# Designing a minibinder for vacuolar proton pump subunit H

The target is vacuolar proton pump subunit H from flowering plants (Mesangiospermae).

Target sequence, possibly a single domain: MQLLYETCLCVWLLSYYEPALEYLATSRALPRLVEVVKSSTKEKVVRVIILTLRNLLPKGTFGAHMVELGLLQIVQSSKAQAWSDEDLLDALNQLEDGLKDSIKRLSSFDKYKQEVLLGHLDWSPMHKDPNFWRENISNFEENDFQILRVLITILDTSTDARALAVACYDLSQFIQYHPAGRVIVTDLKAKERVMKLMNHENAEVTKMPFSASRGSCSAPSMQASCRYKPRRSRIVCCDKLAL

Starting binder: MSKKIEELVEKLKEKAPHLSSYQLKIMVRLLMLIEYGPEIIPSSSDDFEDFDFDEFLKAVENI

A model of the two together, with the target as the first chain:
């Protein structure tokens, strides 16, 4: 019991040490902390773990991982217990609220995905929410980066100035948050599409006789963007080799 | 640094009058991120002093 408490205290201290966060994220520390808080009846052990989880929640992808581990139900169950420490009770409330927000942002990804796939891009709070991007960035890898490919198609085919602006903004966010984002977006030929949109001559061609024959160019552009090998195995290989 | 971005947008509006300043700013940021990367292009618009705006403008002119 003392060894367990001292170990949890060390992890709590590490959660304040920025260089340790990547190590904590890639270790078994988070699943182990969740398992201990679920089973422990010792108030000081629970307190130090809850403080640790609260501190980690807004950092990296810890929030999404905590949701996946079912932490919200565990926190709600823990709140039903008769704890005497007011700091623990307050931390449990803060952690619950933060987990609910993370769940909302994760389920917002499904809504975002549907809006992109339908081609009806408009501004919503999630586009400009850093936590939406941070927590969902790995989900953008689904189905060979399907969402990004559709964003590129929108740049190619849409005449809706707002949809074009949203697509460009979202591609910028992807570059900011994904470790390989710049390479992926470059391989999808995003620069060429944006340069074309900024060219007055192309705007005149689009206005006068837009043609279904130009639509065949969209299909080749989707195929031409395979340079990064967005097949899941290539990205997975890069992640396995990543430092 | 938003001043440097505003100057660039004004120059680009002469070449792309069909786009609003808002749309141009968004497109310019994407191009900067593609060309120079997120390590050089800050998440805030405040620090673009290390960015070579003249080189970028030349690239846009060669569309």
């Amino acid at each position: 019991m003392q060894l367990l408490y001292e170990t949890c205290l060390c992890v709590w201290l590490l959660s304040y040490y920025e260089p340790a966060l990547e190590y904590l994220a890639t270790s078994r520390a988070l699943p182990r902390l969740v398992e201990v808080v679920k089973s422990s009846t010792k108030e000081k052990v629970v307190r130090v773990i809850i403080l640790t989880l609260r501190n980690l929640l807004p950092k990296g992808t810890f929030g999404a991982h905590m949701v996946e581990l079912g932490l919200l139900q565990i926190v709600q169950s823990s709140k039903a217990q008769a704890w005497s420490d007011e700091d623990l009770l307050d931390a449990l409330n803060q952690l619950e609220d933060g987990l609910k927000d993370s769940i909302k942002r994760l389920s917002s990804f499904d809504k975002y995905k549907q809006e992109v796939l339908l081609g009806h891009l408009d501004w919503s709070p999630m586009h400009k929410d850093p936590n939406f991007w941070r927590e969902n960035i790995s989900n953008f890898e689904e189905n060979d980066f399907q969402i990004l490919r559709v964003l590129i198609t929108i740049l190619d085919t849409s005449t809706d100035a707002r949809a074009l602006a949203v697509a460009c903004y979202d591609l910028s966010q992807f570059i900011q948050y994904h470790p390989a984002g710049r390479v992926i977006v470059t391989d999808l030929k995003a620069k060429e599409r944006v340069m074309k949109l900024m060219n007055h001559e192309n705007a005149e061609v689009t206005k006068m006789p837009f043609s279904a024959s130009r639509g065949s160019c969209s299909a080749p552009s989707m195929q031409a963007s395979c340079r990064y090998k967005p097949r899941r195995s290539r990205i997975v290989c890069c992640d396995k080799l990543a430092l | 640094m938003s001043k440097k971005i505003e100057e660039l947008v004004e120059k680009l509006k002469e070449k792309a009058p069909h786009l609003s300043s808002y749309q141009l700013k968004i497109m310019v940021r994407l191009l900067m991120l593609i060309e120079y990367g997120p390590e050089i292009i800050p998440s805030s618009s405040d620090d673009f002093e290390d960015f070579d705006f003249d080189e970028f403008l030349k690239a846009v002119e060669n569309i």

All structures and binding effects described here come from computation rather than measurement.

1. Q: The first candidate changes histidine 18 to leucine. In a binder loop, His18 hydrogen-bonds to the backbone of the target's Leu197 and rests against its His200 and Ala203. Is the binder predicted to bind more or less avidly? A: Far less avidly, it seems. No reliable bound arrangement emerges, so the reason is a guess, but this spot may need a polar side chain.

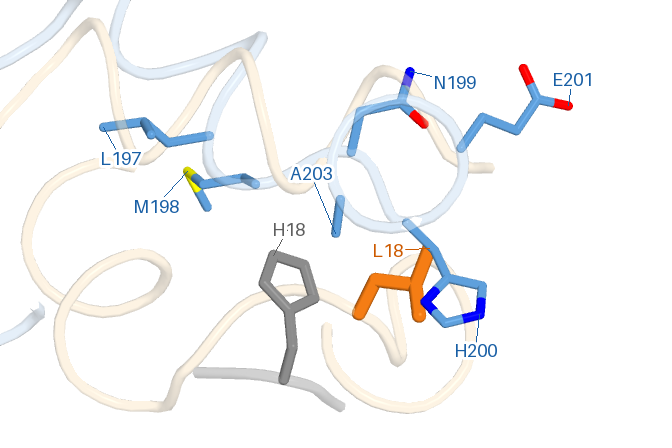
Histidine 18 to leucine, with the old side chain in gray, the new one in orange, and target residues including Leu197, His200 and Ala203 in blue. Here and below, any dashes link polar atoms that lie close in one sampled model; the discussion ignores those that don't recur across predictions.

2. Q: In the binder's second helix, Ile34 nestles against the target's Val185, Ala190 and Lys191, and its backbone hydrogen-bonds to Arg182. Will the target be bound less tightly after changing isoleucine 34 to tyrosine? A: Yes, far less tightly, by prediction. The binder finds no convincing position, perhaps because the ring is too big for this space.

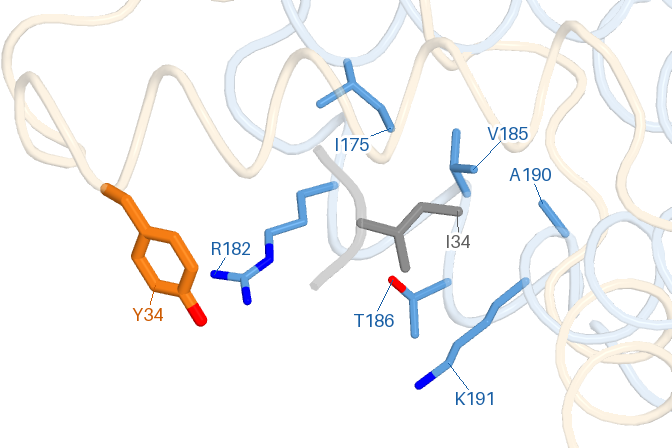
Isoleucine 34 to tyrosine, beside the target's Arg182, Val185, Ala190 and Lys191.

3. Q: Is changing histidine 18 to glutamine, where the binder meets the target's Leu197, His200 and Ala203, a predicted improvement on the best design so far? A: No, roughly equal, so the starting design stays. Gln18 touches only His200, while the binder's Tyr22 gains a hydrogen bond to the target's Lys128. Given how leucine fares, polarity may matter more here than the bond to Leu197.

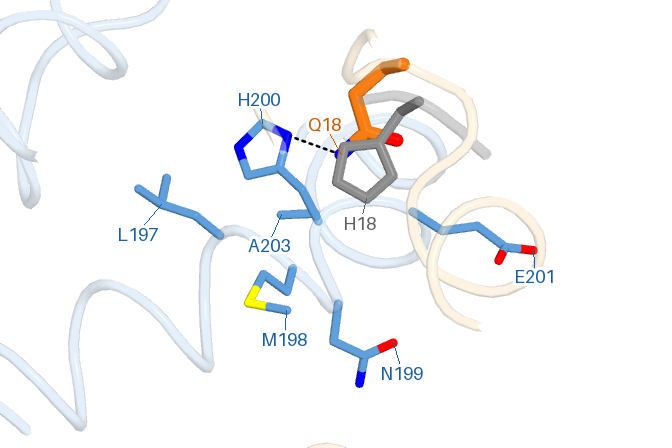
Histidine 18 to glutamine, near the target's Leu197, His200 and Ala203.

4. Q: Changing isoleucine 34 to tryptophan replaces the side chain lying against the target's Val185, Ala190 and Lys191. Is the modelled binding more or less avid? A: Much less avid, with no dependable picture of the complex. Both aromatic replacements fare badly, which suggests a site with room only for something compact.

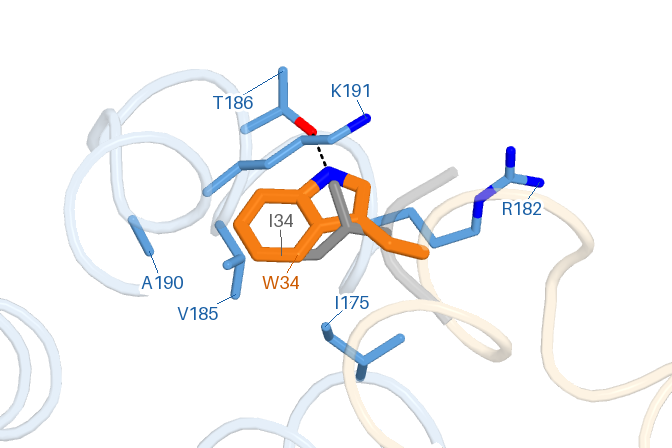
Isoleucine 34 to tryptophan, among the target's Ile175, Val185, Ala190 and Lys191.

5. Q: The binder's Leu19, in the loop before the second helix, leans on the target's Met198. Is binding expected to loosen after changing leucine 19 to proline? A: Yes, greatly, and the binder's placement becomes uncertain. Proline restricts the backbone and lacks an amide hydrogen, so it may distort the loop.

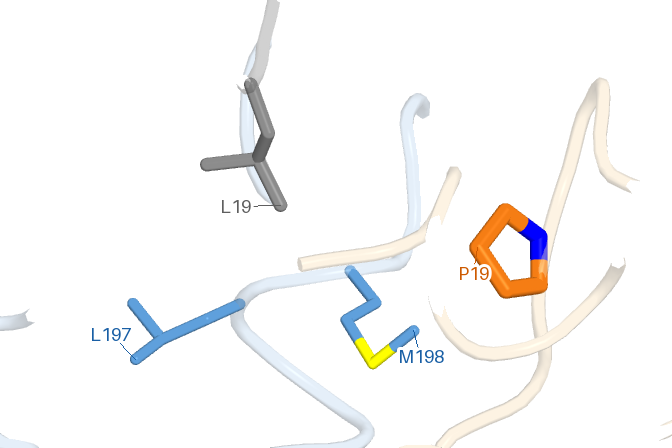
Leucine 19 to proline, next to the target's Leu197 and Met198.

6. Q: This candidate changes glutamate 35 to aspartate and isoleucine 63 to alanine. Glu35 forms a salt bridge with the target's Lys191 and a backbone hydrogen bond to Arg182, while Ile63, the binder's last residue, touches the target's Met195 and Asn199. Is the pair a predicted improvement? A: Yes, and both mutations carry forward. Asp35 keeps both interactions. Ala63 still touches Met195, and its backbone bonds to the target's Asn202. Elsewhere, the binder's Lys15 and Tyr22 gain hydrogen bonds, His18 and Gln23 lose theirs, and Leu19 shifts to the target's Ala161. Shorter side chains may let the binder settle differently, though neither mutation can be credited alone.

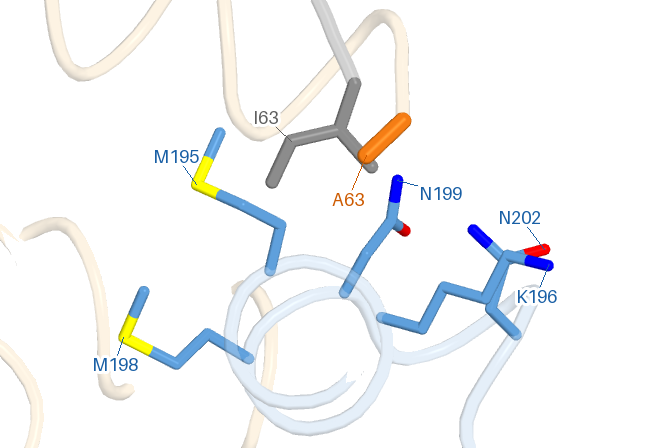
Isoleucine 63 to alanine, with the target's Met195, Asn199 and Asn202.

7. Q: With Leu19 now against the target's Ala161, does changing leucine 19 to tyrosine make the binder more or less avid? A: Apparently neither; predicted binding looks unchanged, and the mutation is not kept. Tyr19 reaches the target's Ala161, Leu164 and Leu197 and hydrogen-bonds to the Leu197 backbone. The binder's Met27 loses touch with Leu164, however, so gains and losses may cancel.

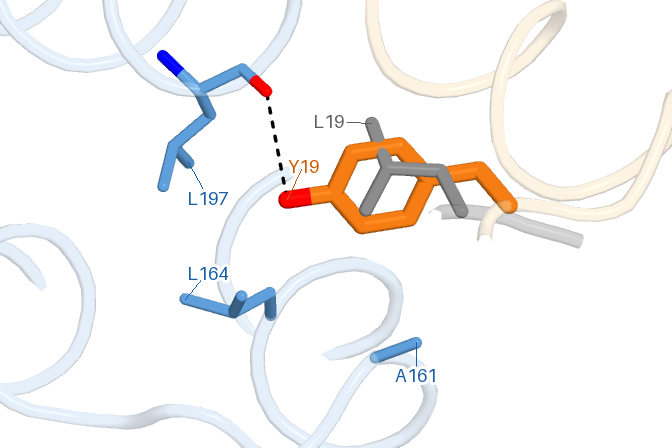
Leucine 19 to tyrosine, beside the target's Ala161, Leu164 and Leu197.

8. Q: Leu31, in the binder's second helix, contacts the target's Lys191, Val194, Met195 and Met198, while the binder's loop residue Ser43 has no lasting contact. Will the target be held less tightly after changing leucine 31 to valine and serine 43 to isoleucine? A: No, about equally tightly in the prediction, and neither is kept. Val31 retains Val194 and Met195, Ile43 reaches the target's Gln176 and Tyr177, and the binder's Phe56 meets Met195. The mutations could each be neutral or could offset one another.

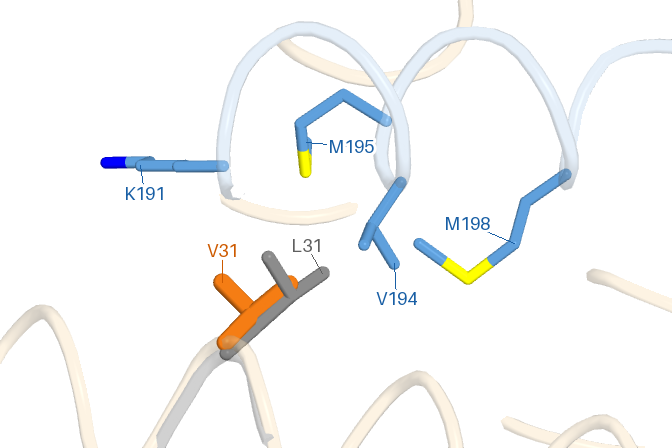
Leucine 31 to valine, facing the target's Lys191, Val194, Met195 and Met198.

9. Q: Gln23, early in the binder's second helix, lies against the target's Ala161 and Ala165. Is changing glutamine 23 to glutamate predicted to beat the best design so far? A: No, it is roughly equal, and glutamine stays. Glu23 touches the same alanines, suggesting that a similar shape is enough here, charged or not.

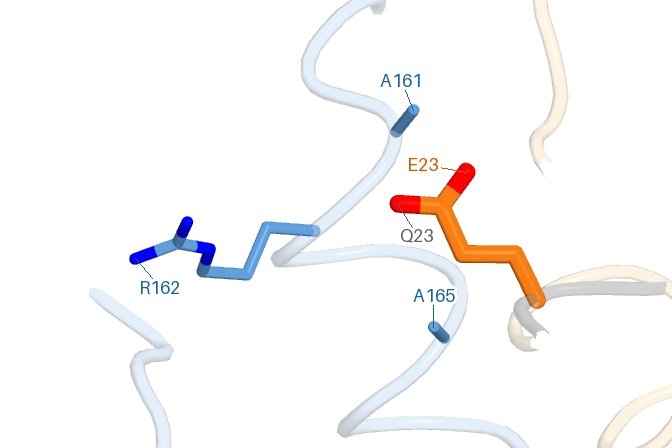
Glutamine 23 to glutamate, near the target's Ala161, Arg162 and Ala165.

10. Q: In the binder's first helix, Leu12 rests on the target's Met198. After changing leucine 12 to valine, is computed binding more or less avid? A: Less avid, it seems. Val12 still touches Met198 and the binder's His18 regains its hydrogen bond, but its Leu19, Gln23 and Leu24 lose the target's Ala161, Ala165 and Met198, respectively. The shorter valine may unsettle the neighboring loop and helix.

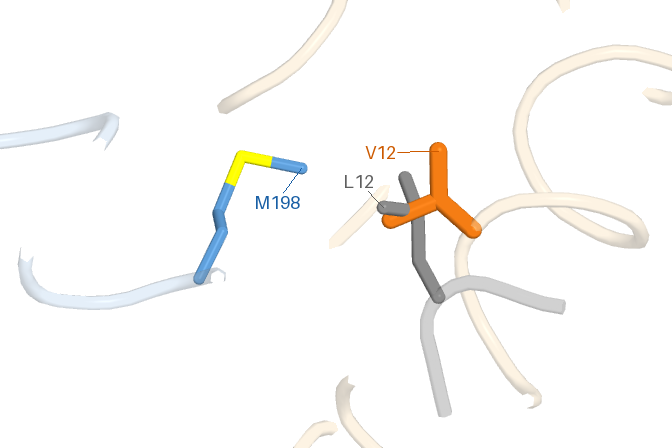
Leucine 12 to valine, next to the target's Met198.

11. Q: The binder's Gln23 touches the target's Ala161 and Ala165, and its loop residue Pro38 sits against the target's Ile175 and Gln176. Will binding be less tight after changing glutamine 23 to tryptophan and proline 38 to isoleucine? A: Yes, it is predicted to be far weaker, with no trustworthy complex to inspect. Crowding by tryptophan or loss of proline's rigidity could be responsible.

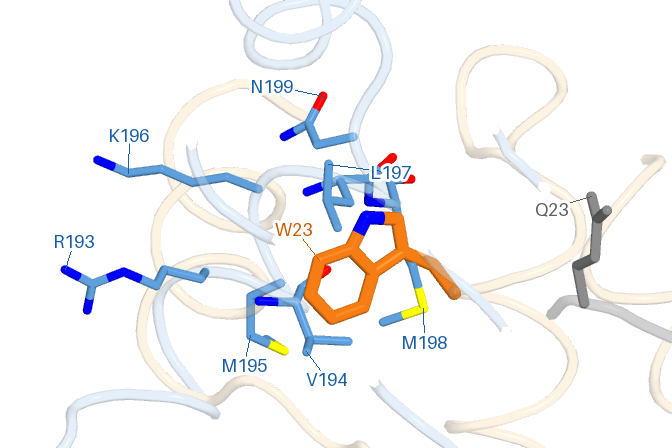
Glutamine 23 to tryptophan, shown with target residues Arg193 through Asn199.

12. Q: Lys15, in the binder's first helix, shares a backbone-to-backbone hydrogen bond with the target's His200. Is changing lysine 15 to tryptophan a predicted improvement? A: No, a step backward. Trp15 only grazes the target's Met198, Asn199 and His200, and the hydrogen bond disappears. The binder's Leu19, Phe56 and Ala63 also lose interactions, so the bulky ring may nudge the binder out of place.

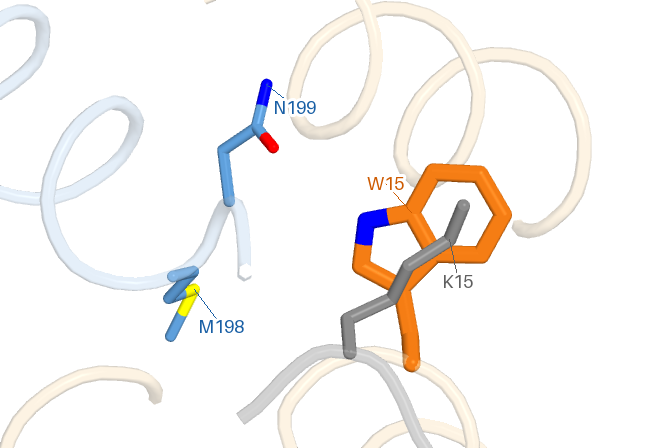
Lysine 15 to tryptophan, beside the target's Met198 and Asn199.

13. Q: This candidate changes tyrosine 22 to phenylalanine and methionine 27 to histidine, both in the second helix. Tyr22 touches the target's Trp123 and hydrogen-bonds to Lys128, while Met27 sits among the target's Leu164, Cys168, Val194 and Met198. Is binding expected to be more or less avid? A: Far less avid, and no clear binding arrangement emerges. A polar histidine in a greasy patch is a plausible cause, but the lost tyrosine hydroxyl could also matter.

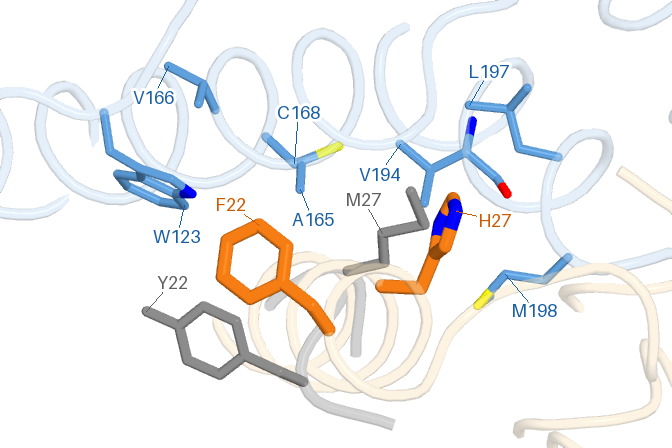
Methionine 27 to histidine and tyrosine 22 to phenylalanine, with the target's Trp123, Cys168, Val194 and Met198.

14. Q: Leu30, in the binder's second helix, presses on the target's Cys168, Leu171 and Ser172. Will the target be bound less tightly after changing leucine 30 to isoleucine? A: Yes, far less tightly, as modelled. Ile30 trades Cys168 for the target's Val194. The binder's Leu19 and Met27 lose the target's Ala161 and Leu164, respectively, while His18 regains its bond. Branching close to the backbone may fit poorly, though these modest shifts do not fully explain so large a drop.

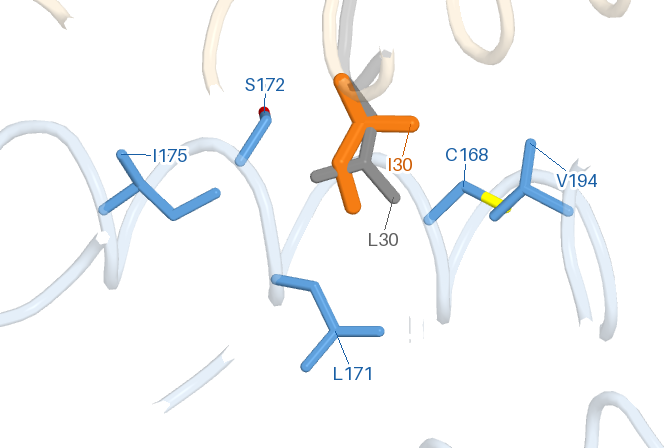
Leucine 30 to isoleucine, among the target's Cys168, Leu171, Ser172 and Val194.

15. Q: Changing leucine 31 to alanine trims the side chain that meets the target's Lys191, Val194, Met195 and Met198. Is this predicted to improve on the best design so far? A: Yes, an improvement, and it is kept. Ala31 touches only Lys191, but the binder's Arg29 gains a hydrogen bond to the target's Gln176, and its Leu30 and Phe56 reach Val194 and Met195, respectively. Alanine favors helices and may let its neighbors settle closer. Valine, larger and less suited to helices, brings no gain when paired with Ile43.

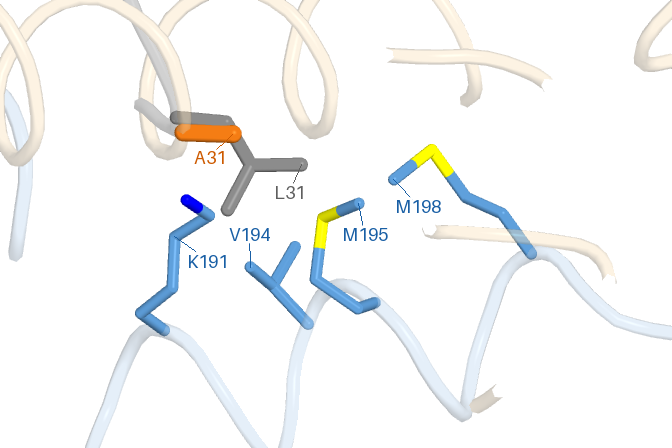
Leucine 31 to alanine, facing the target's Lys191, Val194, Met195 and Met198.

The best design overall combines leucine 31 to alanine, glutamate 35 to aspartate and isoleucine 63 to alanine. It is predicted to bind far better than the starting design, with a confidently modelled interface.

Final binder: MSKKIEELVEKLKEKAPHLSSYQLKIMVRLAMLIDYGPEIIPSSSDDFEDFDFDEFLKAVENA

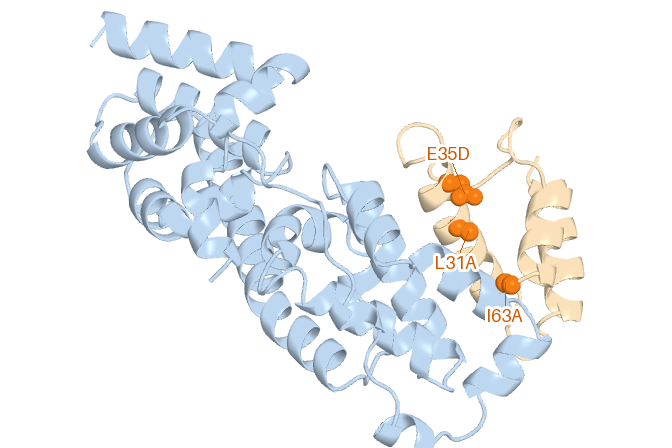
The final complex, with the target in pale blue, the binder in pale orange and the side chains that differ from the start as orange spheres.

The predictions favor a binder whose second helix lays a largely hydrophobic face on the target. Ile26 covers the target's Trp123 and Tyr169, Met27 spans its Leu164 and Met198, Leu30 meets its Cys168 and Leu171, and a compact Ile34 fits by its Val185 and Ala190. Polar partners surround this face: the binder's Tyr22, Arg29 and acidic Asp35 pair with the target's Lys128, Gln176 and Lys191, respectively. From the other helices, Leu12, Phe56 and Val60 add hydrophobic cover around the target's Met198.

They also favor alanine at binder position 31, alanine at 63 together with aspartate at 35, and a polar residue at 18. Tyrosine at 19 and glutamate at 23 are tolerated without gain. The predictions argue against aromatic rings at 34, tryptophan at 15, leucine at 18, proline at 19, valine at 12 and isoleucine at 30. They likewise disfavor Trp23 with Ile38 and Phe22 with His27, each tested only as a pair.